Biochemist: The target is a RidA family protein from Burkholderiales: MTESSKQPSTGGHYSLWRRAGGLIFVAGQVPRDPERNIIGDTIEEQTTAVLNNLRLVLEDAGTDFSRLVRVQVYLSDIGEFQRFNTVYAQVIGTAAPVRTTIGCALNGVRIEIDAVAEPGDAPIRPAVNS

The starting antibody Fv, numbered sequentially along its heavy (H:) and light (L:) chains, is: VH: QVQLQQSGGGLVQPGGSMKIFCAASGFTEDIILMDWVRQSPEKGLEWVAEIITGKYGSETYYAESVKGRFTITRDDSKSRMSLQMNSLRAEDTGIYYCSGKDNYLRYWGQGTTVTVSS VL: DIQLTQTPLSLPVSLGDQASISCRSSQSTKYYEEYVKAHWYLQKPGQSPKLLIYKTSDRASGVPDRFSGSGSGTDFTLKISSVEAEDLGVYFCSQYARSLTFGGGTKLEIK

Structural biologist: All structures and outcomes here are model predictions, unverified by experiment.

Biochemist: Tell me whether L:Tyr31Met in CDR-L1 with L:Tyr96Phe in CDR-L3 affects binding.

Structural biologist: The start has no reliable pose, so the tyrosines' contacts are unknown. Predicted binding improves, making this the template. L:Met31 meets the target's Leu56, Val57 and Asp60, and L:Phe96 its Glu35 and Arg36. Less polar side chains may suit both sites, though the credit is shared.

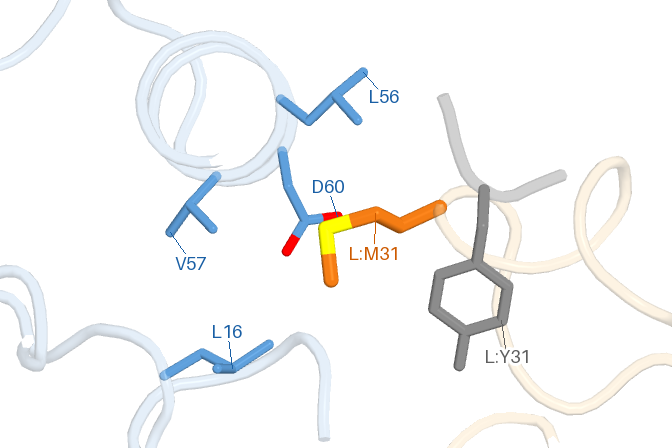
L:Tyr31Met near Leu56, Val57 and Asp60, with the old side chain gray, the new one orange and the target blue. In every panel, a dashed line is a polar contact in that particular model; the discussion ignores those that don't recur across predictions.

Biochemist: Could H:Lys101Arg with L:Phe96Tyr cost some grip? The CDR-H3 lysine hydrogen-bonds to Asn37 and the Glu35 backbone, and L:Phe96 touches Glu35 and Arg36.

Structural biologist: Yes, the predicted grip loosens sharply, leaving no dependable pose. A broader charged group or an added hydroxyl may crowd this target loop.

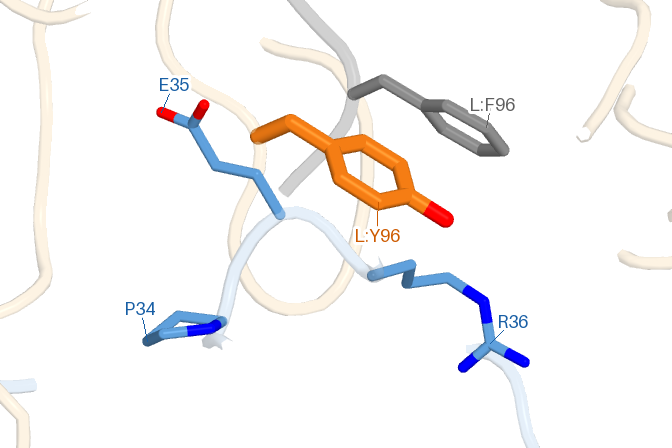
L:Phe96Tyr beside Pro34, Glu35 and Arg36.

Biochemist: Describe briefly the consequence of H:Ile32Met, H:Gly57Ile, H:Asn103Tyr and L:Ser99Ala. H:Ile32 contacts Arg36, while the others graze Asn107, Asn37 and Thr10, respectively.

Structural biologist: A steep predicted decline. Without a settled pose, the contacts can't identify a cause.

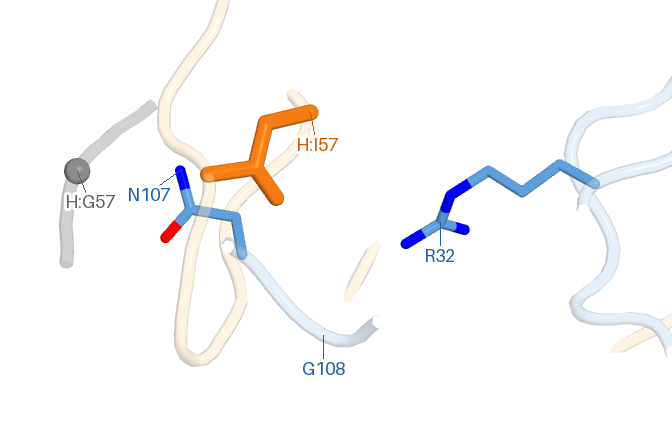
H:Gly57Ile near Arg32, Asn107 and Gly108.

Biochemist: Predict the outcome of H:Gly54Ile, H:Tyr56Trp, L:Tyr32Lys and L:Tyr35Val. In CDR-H2, H:Gly54 brushes Asn107, and H:Tyr56 lies along Ala105 to Asn107, its backbone bonding to Asn107. Both light-chain tyrosines touch Pro34, with L:Tyr32 also reaching Leu16 and L:Tyr35 reaching Leu56.

Structural biologist: Complex formation is predicted to be disfavoured, and the pose becomes uncertain. Added bulk in CDR-H2 or lost rings in CDR-L1 could be responsible.

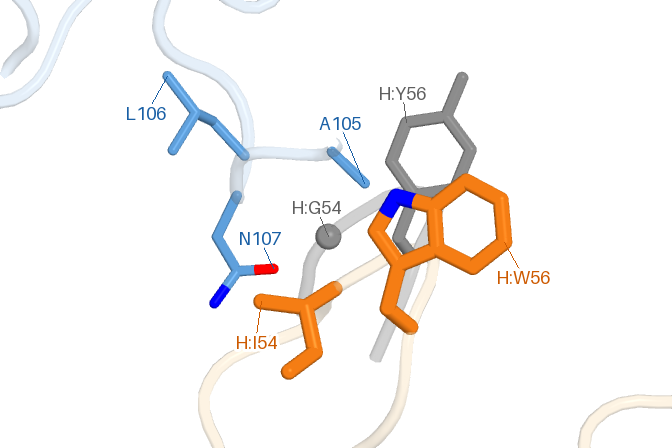
H:Tyr56Trp and H:Gly54Ile near Ala105, Leu106 and Asn107.

Biochemist: Tell me whether H:Ile52Leu with L:Arg98Phe affects binding. H:Ile52 rests against Arg36, and L:Arg98 touches Leu16 and shares a backbone hydrogen bond with Pro34.

Structural biologist: It doesn't appear to in the model, so the template stands. L:Phe98 keeps that bond and nestles against Pro8 and Pro34, but H:Leu52 only skims Arg32 and Arg36, and CDR-H2 loses its bonds to Asn107. Gains and losses may cancel.

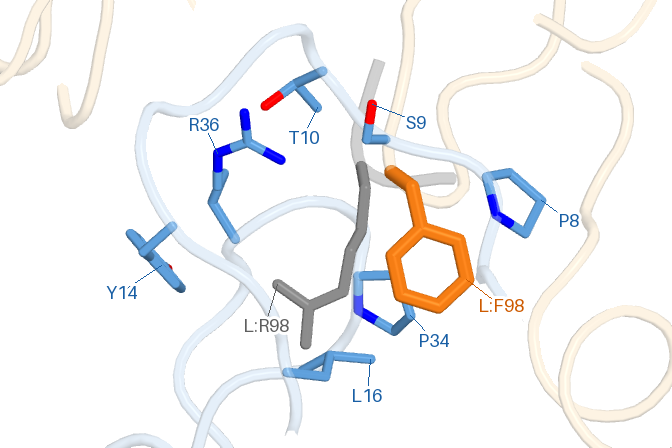
L:Arg98Phe among Pro8, Leu16 and Pro34.

Biochemist: Could H:Tyr56Phe with L:Met31Tyr cost some grip? Those residues cover Ala105 to Asn107, and Leu56, Val57 and Asp60, respectively.

Structural biologist: Yes, the predicted grip loosens, and no clear pose emerges. Flexible methionine may fit the target helix better than a rigid ring, but neither mutation is isolated.

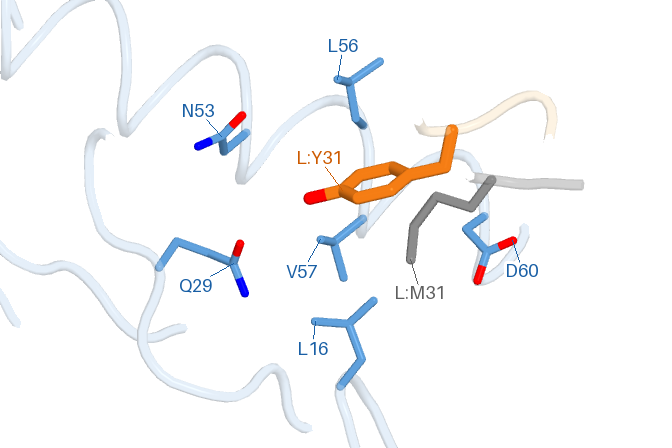
L:Met31Tyr near Leu56, Val57 and Asp60.

Biochemist: Sum up H:Lys55Tyr with H:Ser58Leu. The lysine's backbone hydrogen-bonds to Asn107, while the serine has no lasting contact.

Structural biologist: A predicted decline, with the pose unresolved. The contacts don't explain it, since tyrosine could in principle make the same backbone bond.

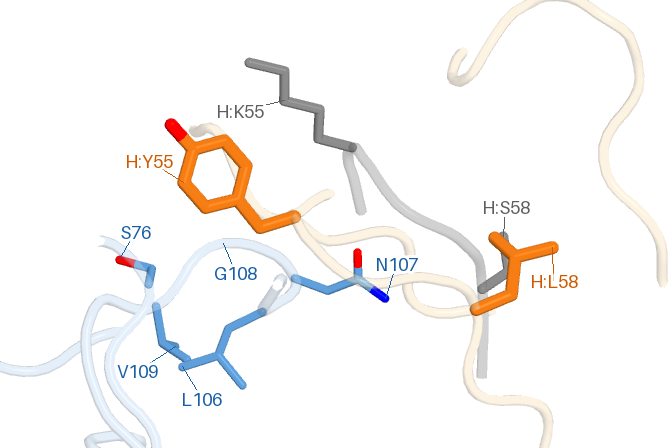
H:Lys55Tyr and H:Ser58Leu near Leu106, Asn107 and Gly108.

Biochemist: Predict the outcome of H:Leu33Phe with H:Ile52Val, where both original residues lean on Arg36.

Structural biologist: Complex formation is predicted to be essentially unaffected, and the template stays. H:Phe33 keeps the contact, H:Val52 hardly reaches, and the pose shifts, moving H:Lys55's backbone bond from Asn107 to Gly108. Arg36 seems to tolerate different hydrophobic neighbours.

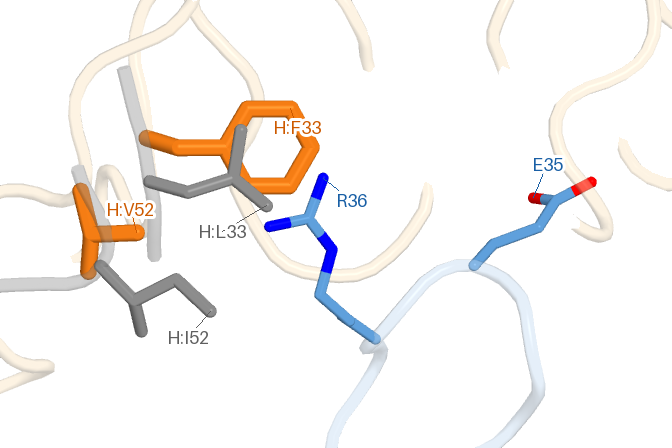
H:Leu33Phe and H:Ile52Val beside Glu35 and Arg36.

Biochemist: Tell me whether H:Leu33Arg with L:Phe96His affects binding. Both positions touch Arg36, and L:Phe96 also touches Glu35.

Structural biologist: It seems to: predicted binding weakens greatly, without a trustworthy pose. Arginine may repel Arg36, and histidine offers it a smaller, more polar ring.

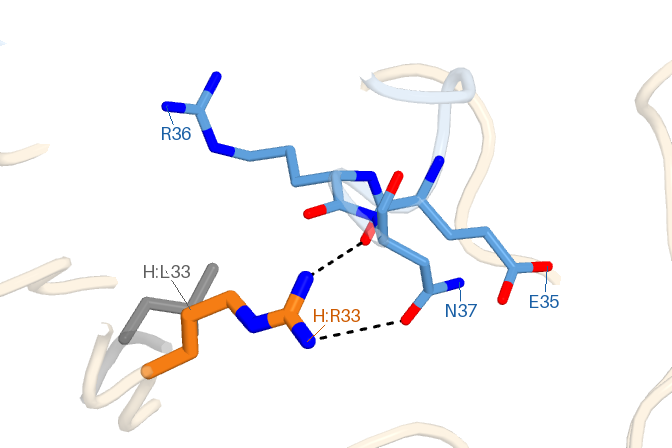
H:Leu33Arg near Glu35, Arg36 and Asn37.

Biochemist: Could combining H:Ile52Leu, H:Tyr56Phe, L:Lys30Pro and L:Arg98Phe cost some grip? H:Ile52 touches Arg36, H:Tyr56 spans Ala105 to Asn107, L:Lys30 has no stable partner, and L:Arg98 meets Leu16 and Pro34.

Structural biologist: No, the predicted grip tightens, and this becomes the template. In a shifted pose, H:Phe56 meets Ile38 and Gly108, while L:Phe98 contacts Gln7, Pro8 and Pro34 and adds a backbone bond to Arg36. H:Leu52 touches the target only lightly, and L:Pro30 not steadily. H:Ile52Leu with L:Arg98Phe was neutral earlier, which implicates the other two mutations in this combination. Proline may stiffen CDR-L1.

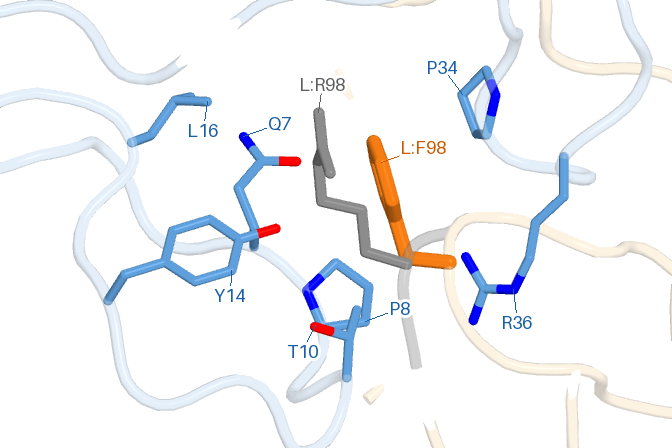
L:Arg98Phe among Gln7, Pro8, Pro34 and Arg36.

Biochemist: Sum up H:Ser58Gly with L:Val36Ala. Neither original residue touches the target consistently.

Structural biologist: A predicted improvement, and both carry forward. The replacements make no steady contact either, but L:Glu34 gains a hydrogen bond to Asn52 and a salt bridge to Arg55, and L:Tyr35 bonds to Asn53. Smaller residues may let the loops settle differently.

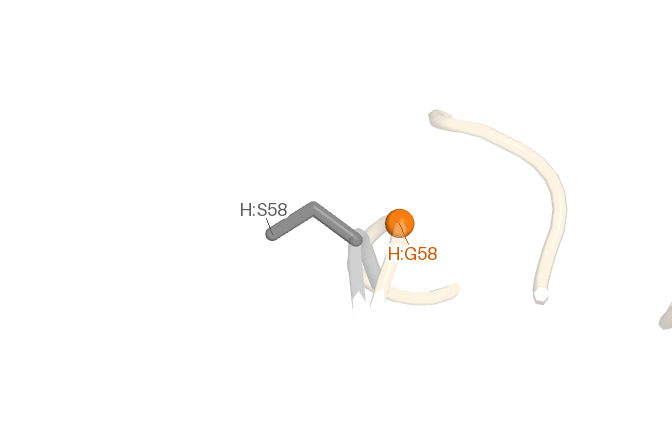
H:Ser58Gly, with no target residue close enough to draw.

Biochemist: Predict the outcome of L:Tyr32Ile with L:Glu34Tyr. The tyrosine touches Pro34 and Leu56, and the glutamate touches Leu56 besides bonding to Asn52 and Arg55.

Structural biologist: Complex formation is predicted to be strongly favoured, giving a new template. L:Ile32 meets Pro8, L:Tyr34 lies against Leu56, and L:Thr29 and L:Pro30 reach Asp60 and Glu59, respectively. Nonpolar fit apparently outweighs the lost salt bridge, which may have been worth little if exposed to water.

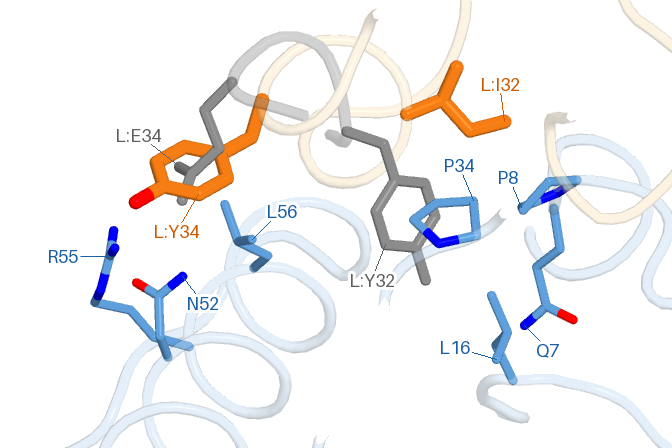
L:Tyr32Ile and L:Glu34Tyr near Pro8, Pro34, Arg55 and Leu56.

Biochemist: Tell me whether H:Asn103Asp with L:Pro30Leu affects binding. The asparagine contacts Asn37 and hydrogen-bonds to the Ile38 backbone, while the proline touches Glu59 and Asp60.

Structural biologist: It seems to: predicted binding weakens, although H:Asp103 forms a salt bridge with Arg32 and L:Leu30 additionally reaches Leu56 and Arg125. Losing the Ile38 hydrogen bond or proline's rigidity may cost more.

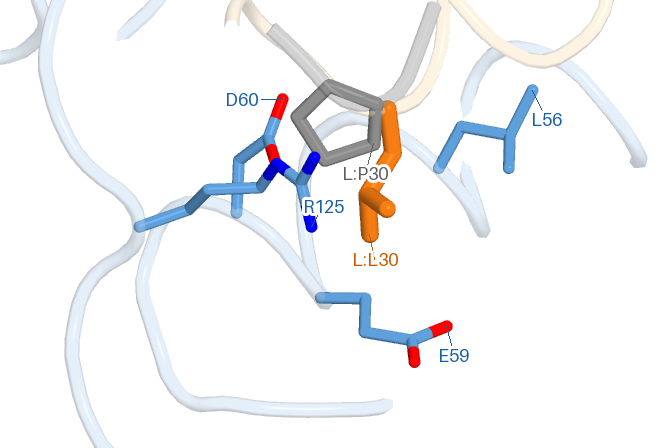
L:Pro30Leu near Leu56, Glu59, Asp60 and Arg125.

Biochemist: Could L:Tyr34Asp with L:Phe96Tyr cost some grip? L:Tyr34 covers Leu56, and L:Phe96 lies against Glu35 and Arg36.

Structural biologist: Yes, the predicted grip loosens greatly. L:Asp34 finds no steady partner, L:Tyr96 keeps only Glu35, and H:Leu33 and H:Tyr61 also lose Arg36. Both mutations probably put polar groups where nonpolar contact serves better.

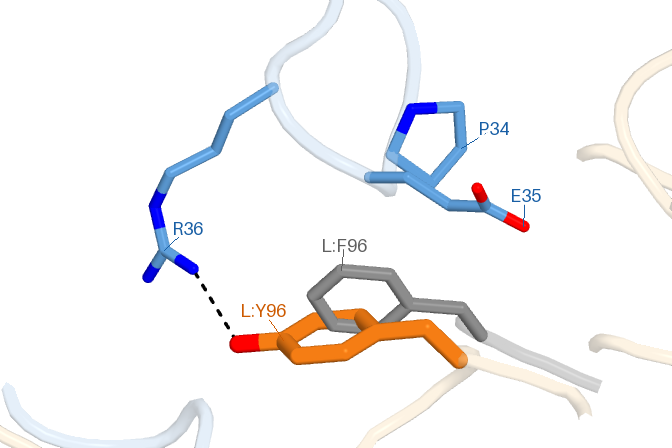
L:Phe96Tyr beside Pro34, Glu35 and Arg36.

Biochemist: Sum up L:Thr29Arg, L:Met31Tyr, L:Ala38Val and L:Phe98Arg. The threonine touches Pro8 and Asp60, the methionine Asn53 and Leu56, and the alanine nothing steadily. The phenylalanine contacts Pro8 and Pro34, with backbone bonds to Pro34 and Arg36.

Structural biologist: A large predicted decline. The pose shifts: both arginines lie near Ser5, L:Tyr31 meets Lys6 and Leu56, and L:Val38 has no lasting contact. Position 98 loses its prolines and backbone bonds, a plausible cause, though arginine bonded to Pro34 in an earlier template.

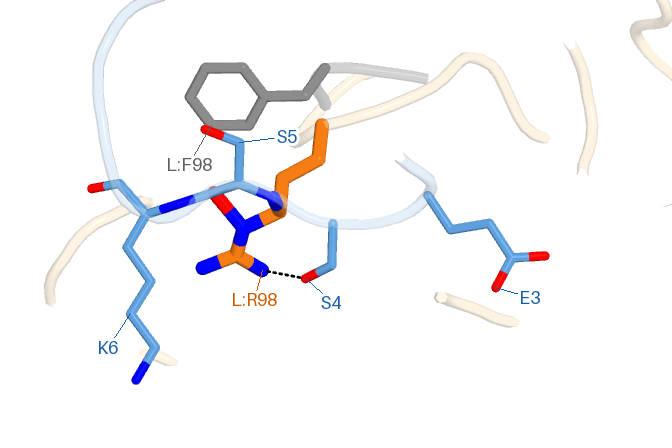
L:Phe98Arg near Ser4, Ser5 and Lys6.

Biochemist: Which design comes out best overall?

Structural biologist: The template completed by L:Tyr32Ile and L:Glu34Tyr, predicted to bind far better than the start and with a confident interface: VH: QVQLQQSGGGLVQPGGSMKIFCAASGFTEDIILMDWVRQSPEKGLEWVAEILTGKFGGETYYAESVKGRFTITRDDSKSRMSLQMNSLRAEDTGIYYCSGKDNYLRYWGQGTTVTVSS VL: DIQLTQTPLSLPVSLGDQASISCRSSQSTPMIEYYAKAHWYLQKPGQSPKLLIYKTSDRASGVPDRFSGSGSGTDFTLKISSVEAEDLGVYFCSQFAFSLTFGGGTKLEIK

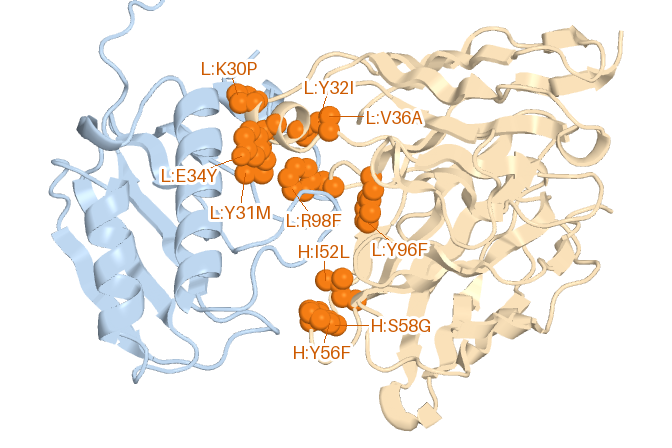
The final complex, with the target pale blue, the binder pale orange and side chains that differ from the start as orange spheres.

Biochemist: What does this target want from a binder?

Structural biologist: The predictions favour enclosing its Pro34 to Ile38 loop. Arg36 takes a salt bridge from H:Glu50 and nonpolar contact from H:Leu33, H:Leu52, H:Tyr61 and L:Phe96. Hydrogen bonds come from L:His39 and H:Lys101 to Glu35, from H:Lys101 and the H:Tyr104 backbone to Asn37, and from H:Asn103 to Ile38.

Around that loop, they favour hydrophobic or aromatic side chains: L:Met31 and L:Tyr34 at Leu56, L:Ile32 and L:Phe98 at Pro8, L:Tyr35 at Pro34, and H:Phe56 at Ile38. Proline at L:30 and small residues at H:58 and L:36 may help shape the loops.

They argue against positive charge at H:33, a more polar ring at L:96, tyrosine at L:31, aspartate at L:34 and bulky replacements for CDR-H2 glycines. Each warning rests on combined mutations, so it is an inference.